The surface this nanobody covered on its target, a bacterial nuclear transport factor 2 family protein, took in several beta strands, a neighboring helix and nearby loops, including the C-terminal tail. All the structures and binding effects described here were computed, and none was measured.

Target sequence: MESHIKDLEEVRSLIQLYIDGANGDVGKLKQAFHPDARMMGHIGPMETYIPITDFFAMIEKQPGMAGPNYQTYVRSIDLAGDAGVAVLVETDYMGCDFVDYFSVAKVGGRWQITNKTYAHTGGQPPGA

Starting nanobody: EVQLLESGGGLVQPGGSLRLSCAASGFDIDYFYMSWVRQAPGKGPEWVSGISGLFGTTYYADSVKGRFTISRDNSKNTLYLQMNSLRAEDTAVYYCARTFFYGRRPIIIYRGQGTLVTVSS

Folding the sequences together gives this model.
Amino acid sequence: MESHIKDLEEVRSLIQLYIDGANGDVGKLKQAFHPDARMMGHIGPMETYIPITDFFAMIEKQPGMAGPNYQTYVRSIDLAGDAGVAVLVETDYMGCDFVDYFSVAKVGGRWQITNKTYAHTGGQPPGA
Amino acid sequence: EVQLLESGGGLVQPGGSLRLSCAASGFDIDYFYMSWVRQAPGKGPEWVSGISGLFGTTYYADSVKGRFTISRDNSKNTLYLQMNSLRAEDTAVYYCARTFFYGRRPIIIYRGQGTLVTVSS
């Protein structure tokens, strides 16, 4: 029985929790992320470097960020033992396209997202 | 407990200057996106300026660019807004805020009570 396949399935499920949670379900985001996770990237010229809990607070105050053409594609999941990287392509999130690079680790017997680094690859935020 | 305490507001003539201060407690401001947001009478909130976490990159609304300067003193855990060349349109209550900035619509996580700036002849 290949435990690697089970780990890949679990990490794919974490990414699905992110996808569903980022549109307004902070409970799902809290299931996916380690509480000490941070996120870093740019939206246009503006950089972010914040604790993930500030992203949760944003989602709570402004749910429904996924646009009418929101689509996702899990580009890769690369695991070694209890650590790895997952890459998600997403379009039409708040008018923007992103590629998300998730660090993942198995912590206390559970896979969790430990950091998110993202690239703004297209589109513009509302009012830009 | 998170607290943000603004000060330095007042009455000033057009063309004058004011410096606003915001004393933060309960968190270290250099790890968070901090902003000044203002609200003029009868209007909604307007983001004015922001400073990013660790790197301290500064950002400004077009309406204040070149006139206002955001800064911080991490040893005092204090955020500042230097306002020069003030105009009547700058009259507002100014709030210090910990924000998630996206486009031109800041998401306010925490804010203070505000300090009133009045620019009048």

Numbering runs sequentially along each chain, not by an antibody scheme. A script chose the mutations, building each mutant on the best design so far, which I'll call the incumbent.

The first mutant changed F to R at position 55, in the binder's CDR2. The starting design could not be placed reliably on the target, so the phenylalanine's contacts were unknown. The thing to know about this mutation is that it weakened the predicted interaction, and it was dropped. The mutant had no dependable placement either, leaving no contacts to explain the result.

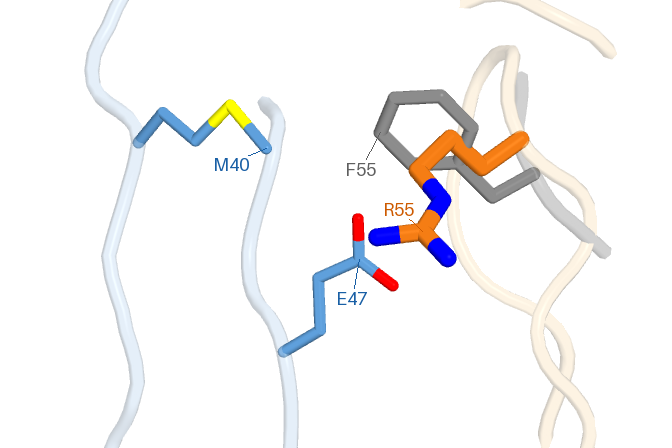
F to R at binder position 55, with the old side chain in gray, the new one in orange, and target residues M40 and E47 in blue. These views use one predicted model apiece and draw its polar contacts as dashes; the text goes by what most predictions agree on, which may be fewer bonds.

Next came R to Q at position 105, in CDR3, where the arginine's partners were likewise unknown. With this mutation, the prediction suggested, the binder might well bind much as before, so the starting design stayed. Removing the positive charge left the binding mode unresolved.

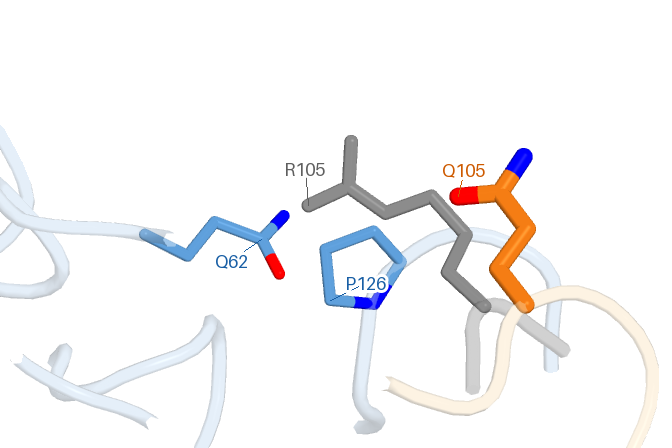
R to Q at binder position 105, with target Q62 and P126.

The following mutant changed F to S at position 32, in CDR1, again with no known contacts for the old residue. Introduced into the incumbent, it produced a gain in predicted binding and was kept. The complex now had a credible geometry, in which S32 only grazed target Y49, I50, P51 and D54. Since serine contributed so little directly, my inference is that the bulky ring had hindered a close approach or a suitable loop shape.

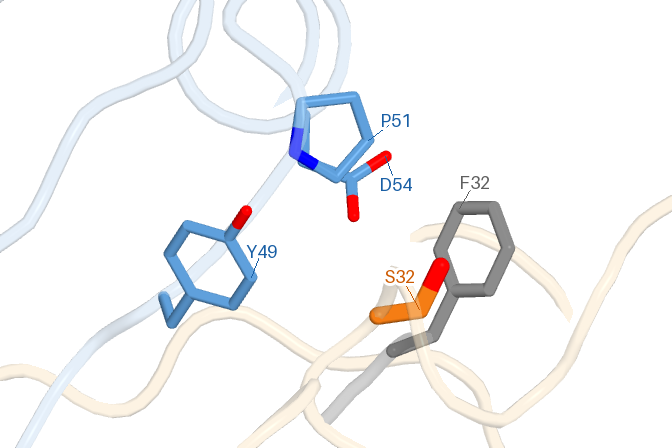
F to S at binder position 32, with target Y49, P51 and D54.

Two mutations then came together: Y to W at position 31, in CDR1, and T to A at position 57, in CDR2. Y31 had rested against target R38 and hydrogen-bonded to it through the backbone, while T57 had hydrogen-bonded to target E47. The model estimated that the pair diminished binding, and both were discarded. The mutant could no longer be positioned with confidence. Alanine has no hydroxyl to offer E47 and tryptophan needs more room, so either could have been responsible.

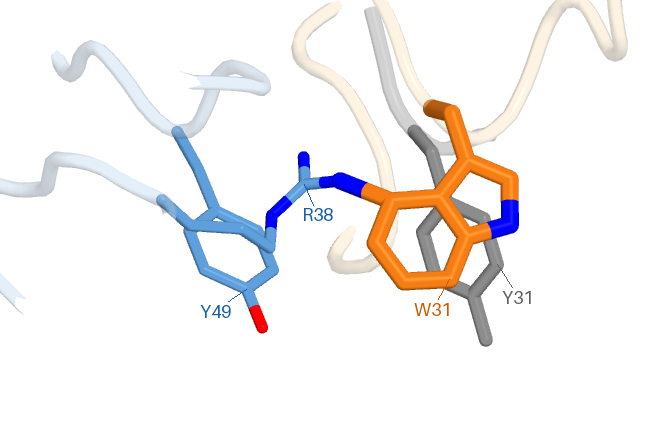
Y to W at binder position 31, with target R38 and Y49.

In CDR3, I to L at position 109 altered a residue that touched A57 on the target's helix. When it was introduced into the incumbent, predicted binding improved, and L109 was carried forward. Leucine reached target D54 and M58 as well as A57. Elsewhere, binder Y102 picked up target C96, and binder R104 lost target G127. The two side chains are the same size, so leucine's branching farther from the backbone probably fitted the helix better.

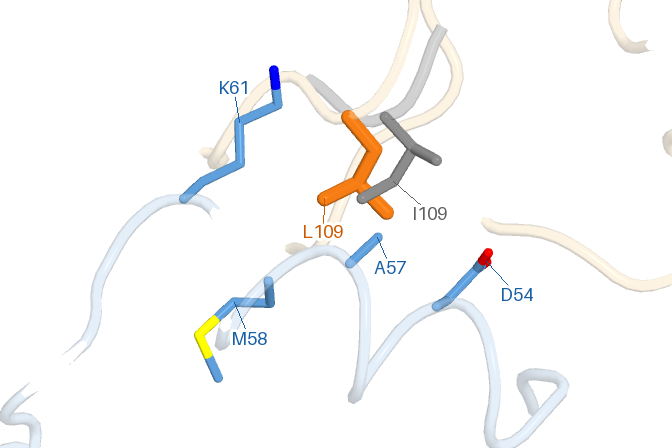
I to L at binder position 109, with target D54, A57, M58 and K61.

Another mutant combined F to H at position 55 with F to L at position 100, in CDR3. Binder F55 had lain against target M40 and E47, and F100 against a hydrophobic cluster of I50, M58 and the target's own F55. The point about this pair is that it greatly weakened the modelled interaction, so neither was kept. No reliable complex remained. Leucine may have underfilled the cluster, or the more polar histidine may have suited M40 poorly, but the effects could not be separated.

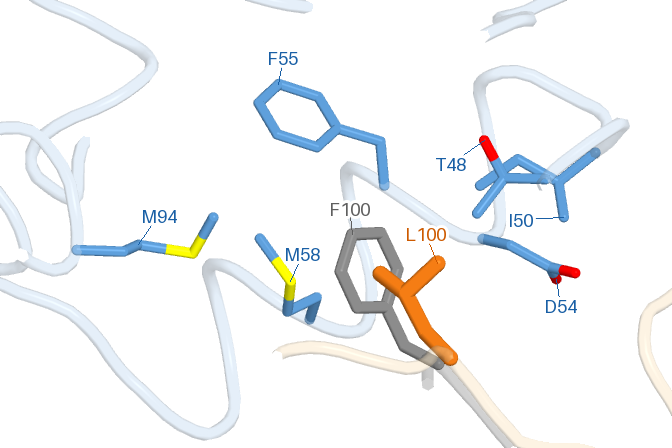
F to L at binder position 100, with target residues including I50, F55 and M58.

F to M at position 100 was then tried alone, replacing the ring that sat on target I50, F55 and M58. With methionine there, the binder was expected to bind less avidly, and F100 stayed. Methionine touched the same residues, so the partners alone did not explain the loss. A broad, rigid ring plausibly filled this patch better than a flexible chain.

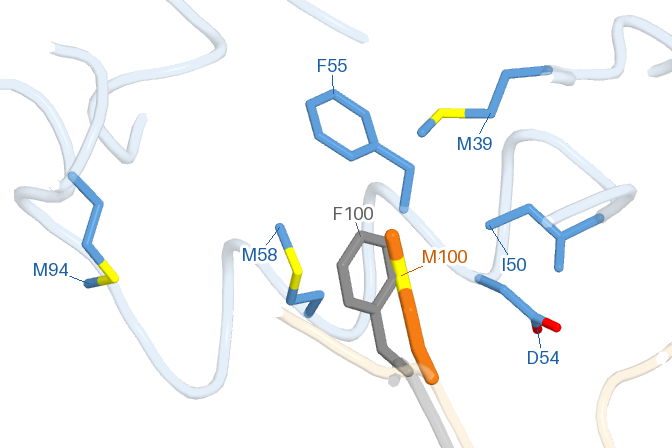
F to M at binder position 100, with target residues including M39, I50, F55 and M58.

The next mutant paired T to R at position 57 with Y to N at position 102, in CDR3. T57 had both touched and hydrogen-bonded to target E47. Y102 had nestled among target I43, M94, C96, F98 and P125, with a hydrogen bond to the backbone of target Y93. In the incumbent, these mutations produced a loss in computed binding and were rejected. The binder's placement became uncertain. Small, polar asparagine seems a poor match for that greasy pocket, although arginine, despite its complementary charge, may also have been too long to engage E47 as threonine had.

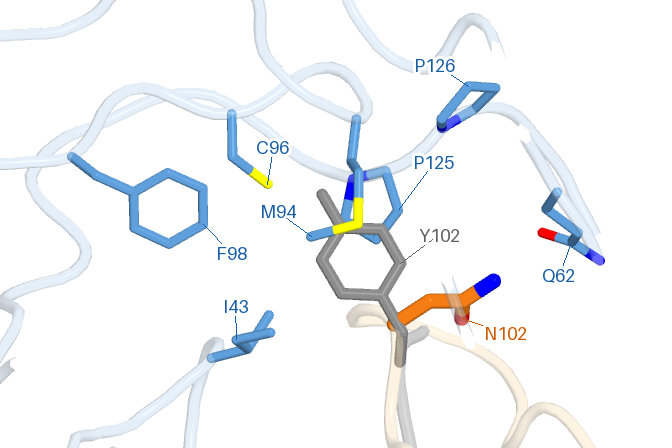
Y to N at binder position 102, with target residues including I43, M94, C96, F98 and P125.

Y to F at position 102 removed just the hydroxyl from that same pocket-filling tyrosine, the one bonded to target Y93. The model estimated that binding was essentially unchanged, and the incumbent kept Y102. Phenylalanine held on to target I43, M94 and P125 and added P126, while giving up C96, F98 and the hydrogen bond. That suggested the ring mattered more than the hydroxyl.

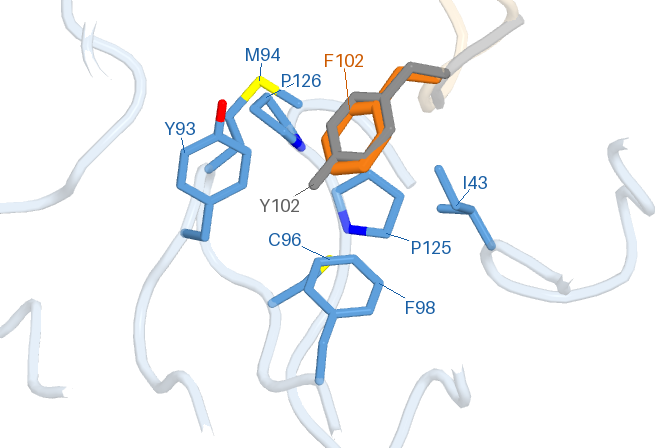
Y to F at binder position 102, with target residues including I43, Y93, M94, P125 and P126.

Farther along CDR3, I to S at position 107 replaced a side chain that leaned on target M58 and Q62. When it went into the incumbent, predicted binding declined sharply, so I107 was retained. The mutant gave no trustworthy binding geometry. Serine was probably too short and polar to cover M58, and since this mutation came alone, it was good evidence that the position mattered.

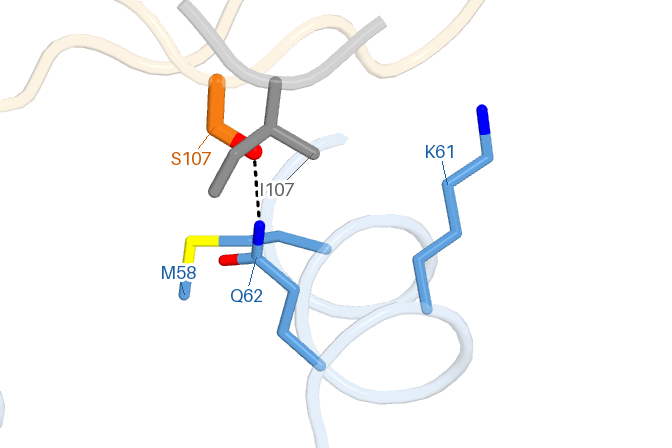
I to S at binder position 107, with target M58, K61 and Q62.

Then came Y to E at position 31 together with F to M at position 101, in CDR3. Y31 had its backbone hydrogen bond to target R38, and F101 touched target M46. What to know here is that the pair greatly strengthened the predicted interaction, and both joined the incumbent. E31 and M101 kept their predecessors' contacts. Elsewhere, binder framework residue W47 met target M46 as binder Y33 left it, and binder R105 gained a hydrogen bond to target Q62. Glutamate may have complemented the charge of R38, though no salt bridge appeared, or flexible methionine may have let the binder settle around M46. Neither could be credited alone.

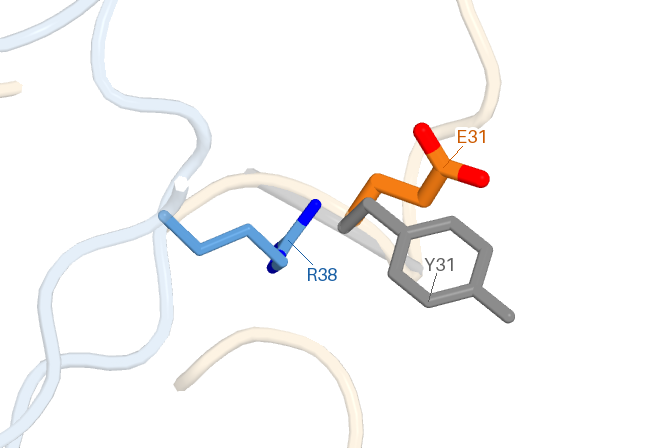
Y to E at binder position 31, with target R38.

E to I at position 31 followed, replacing the glutamate whose backbone bonded to target R38. With isoleucine, the binder was predicted to bind about as before, and E31 stayed. The backbone bond survived, although binder T57 no longer pressed against target E47. A main-chain bond can tolerate quite different side chains, and this result argued against the negative charge being essential.

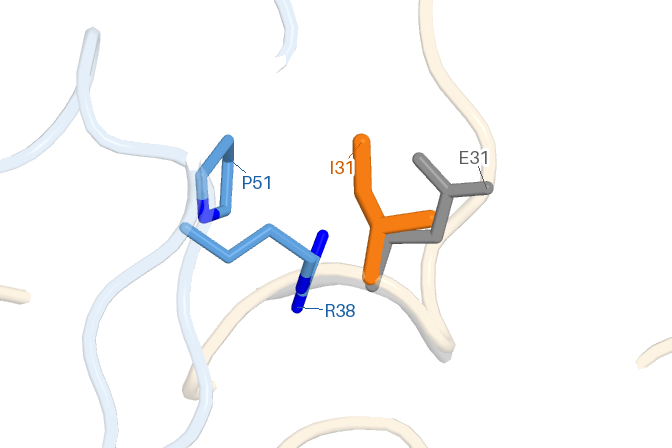
E to I at binder position 31, with target R38 and P51.

Y to F at position 102 came up again in the updated incumbent, where the tyrosine touched target I43, M65, M94, C96, F98, P125 and P126 and still bonded to the Y93 backbone. The mutation produced no appreciable net change in modelled binding and was not adopted. Phenylalanine preserved all that packing and lost only the hydrogen bond, again suggesting a dispensable hydroxyl.

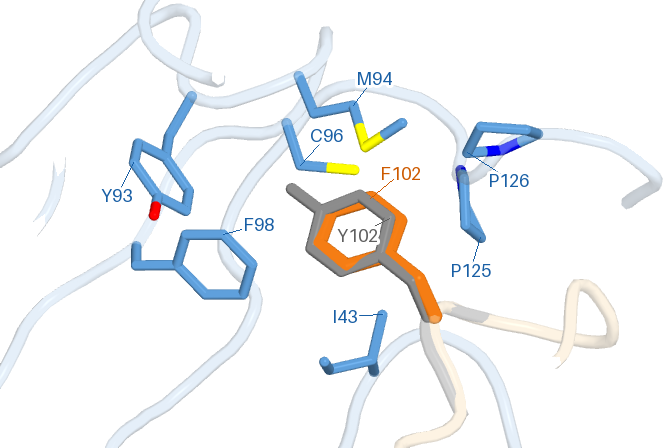
Y to F at binder position 102, with target residues including I43, Y93, M94, C96 and F98.

R to F at position 104 changed a CDR3 arginine that merely brushed target M46. The model estimated that this boosted binding, and the mutant became the incumbent. F104 lay against target P45 and M46, and binder Y33 returned to M46, while binder T57 lost its packing against target E47. Proline and methionine both make good partners for an aromatic ring, which likely explained its advantage over a charged side chain.

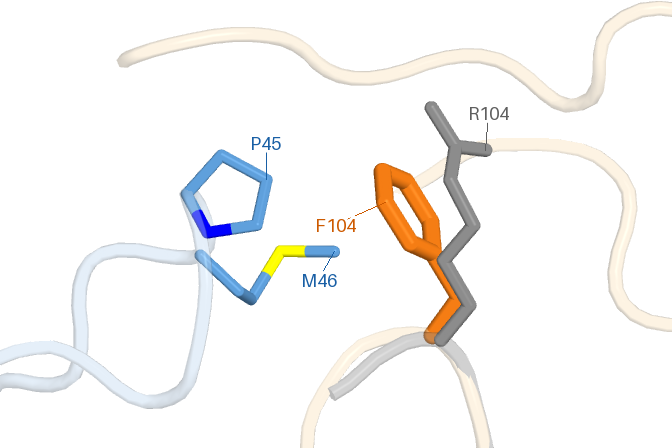
R to F at binder position 104, with target P45 and M46.

A triple mutant combined F to R at position 55, Y to F at position 102 and P to A at position 106, in CDR3. By then binder F55 only skimmed target E47, Y102 occupied its pocket with the bond to target Y93, and P106 had no persistent partner. When all three were introduced, predicted binding improved, and they were kept. R55 hardly reached E47, A106 made no lasting contact, and F102 stayed in the pocket without target M65 or the hydrogen bond. Binder Y59 gained packing against target E47, as did binder R105 against target P126.

The mutated residues' own contacts did not explain the gain. Phenylalanine at 102 had twice been neutral, so perhaps removing proline let CDR3 adjust, or arginine benefited from the nearby acidic E47. Any benefit from R55 would have depended on context, since it had lowered predicted binding in the starting design.

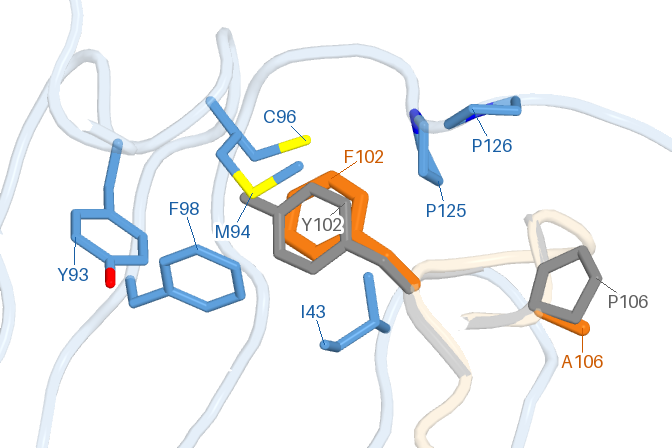
Y to F at binder position 102 and P to A at position 106, with target residues including I43, M94, F98, P125 and P126.

That triple mutant was the best design overall, with a confidently modelled interface and far better predicted binding than the start.

Final nanobody: EVQLLESGGGLVQPGGSLRLSCAASGFDIDESYMSWVRQAPGKGPEWVSGISGLRGTTYYADSVKGRFTISRDNSKNTLYLQMNSLRAEDTAVYYCARTFMFGFRAIILYRGQGTLVTVSS

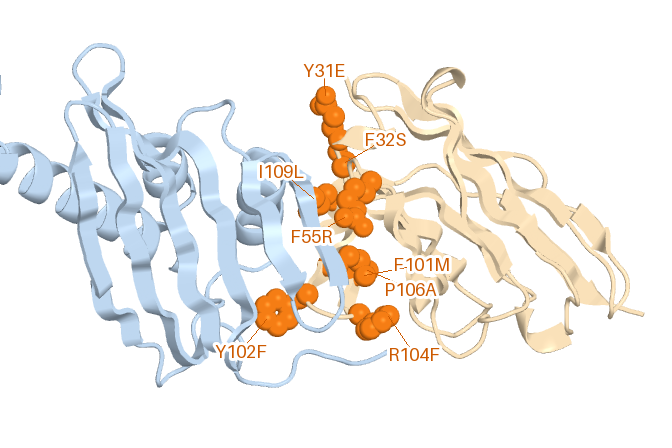
The whole final complex, with the target in pale blue, the binder in pale orange, and side chains that differ from the start as orange spheres.

Against this target, the predictions favored a largely hydrophobic CDR3. They preferred phenylalanine at binder position 100, over target M39, I50, F55 and M58, and accepted tyrosine or phenylalanine at 102, in the pocket around target I43, M94 and F98. Branched aliphatic I107 and L109 suited the target helix around M58. Binder F104 covered target P45 and M46 and made a backbone hydrogen bond with target P126, while binder M101, Y33, W47 and Y59 also gathered around M46.

Polar contacts bordered this core: binder S52, T57 and Y59 bonded to target E47, binder R105 to target Q62, and the backbone at binder position 31 to target R38, with glutamate or isoleucine serving about equally there. Binder R98 formed a salt bridge with target D54, though it was never varied. On these predictions, I would keep position 32 small and avoid replacing the ring at 100 or putting a small polar residue at 107. More tentatively, since the evidence came from double mutants, I would also preserve the hydroxyl at 57 and the ring at 102.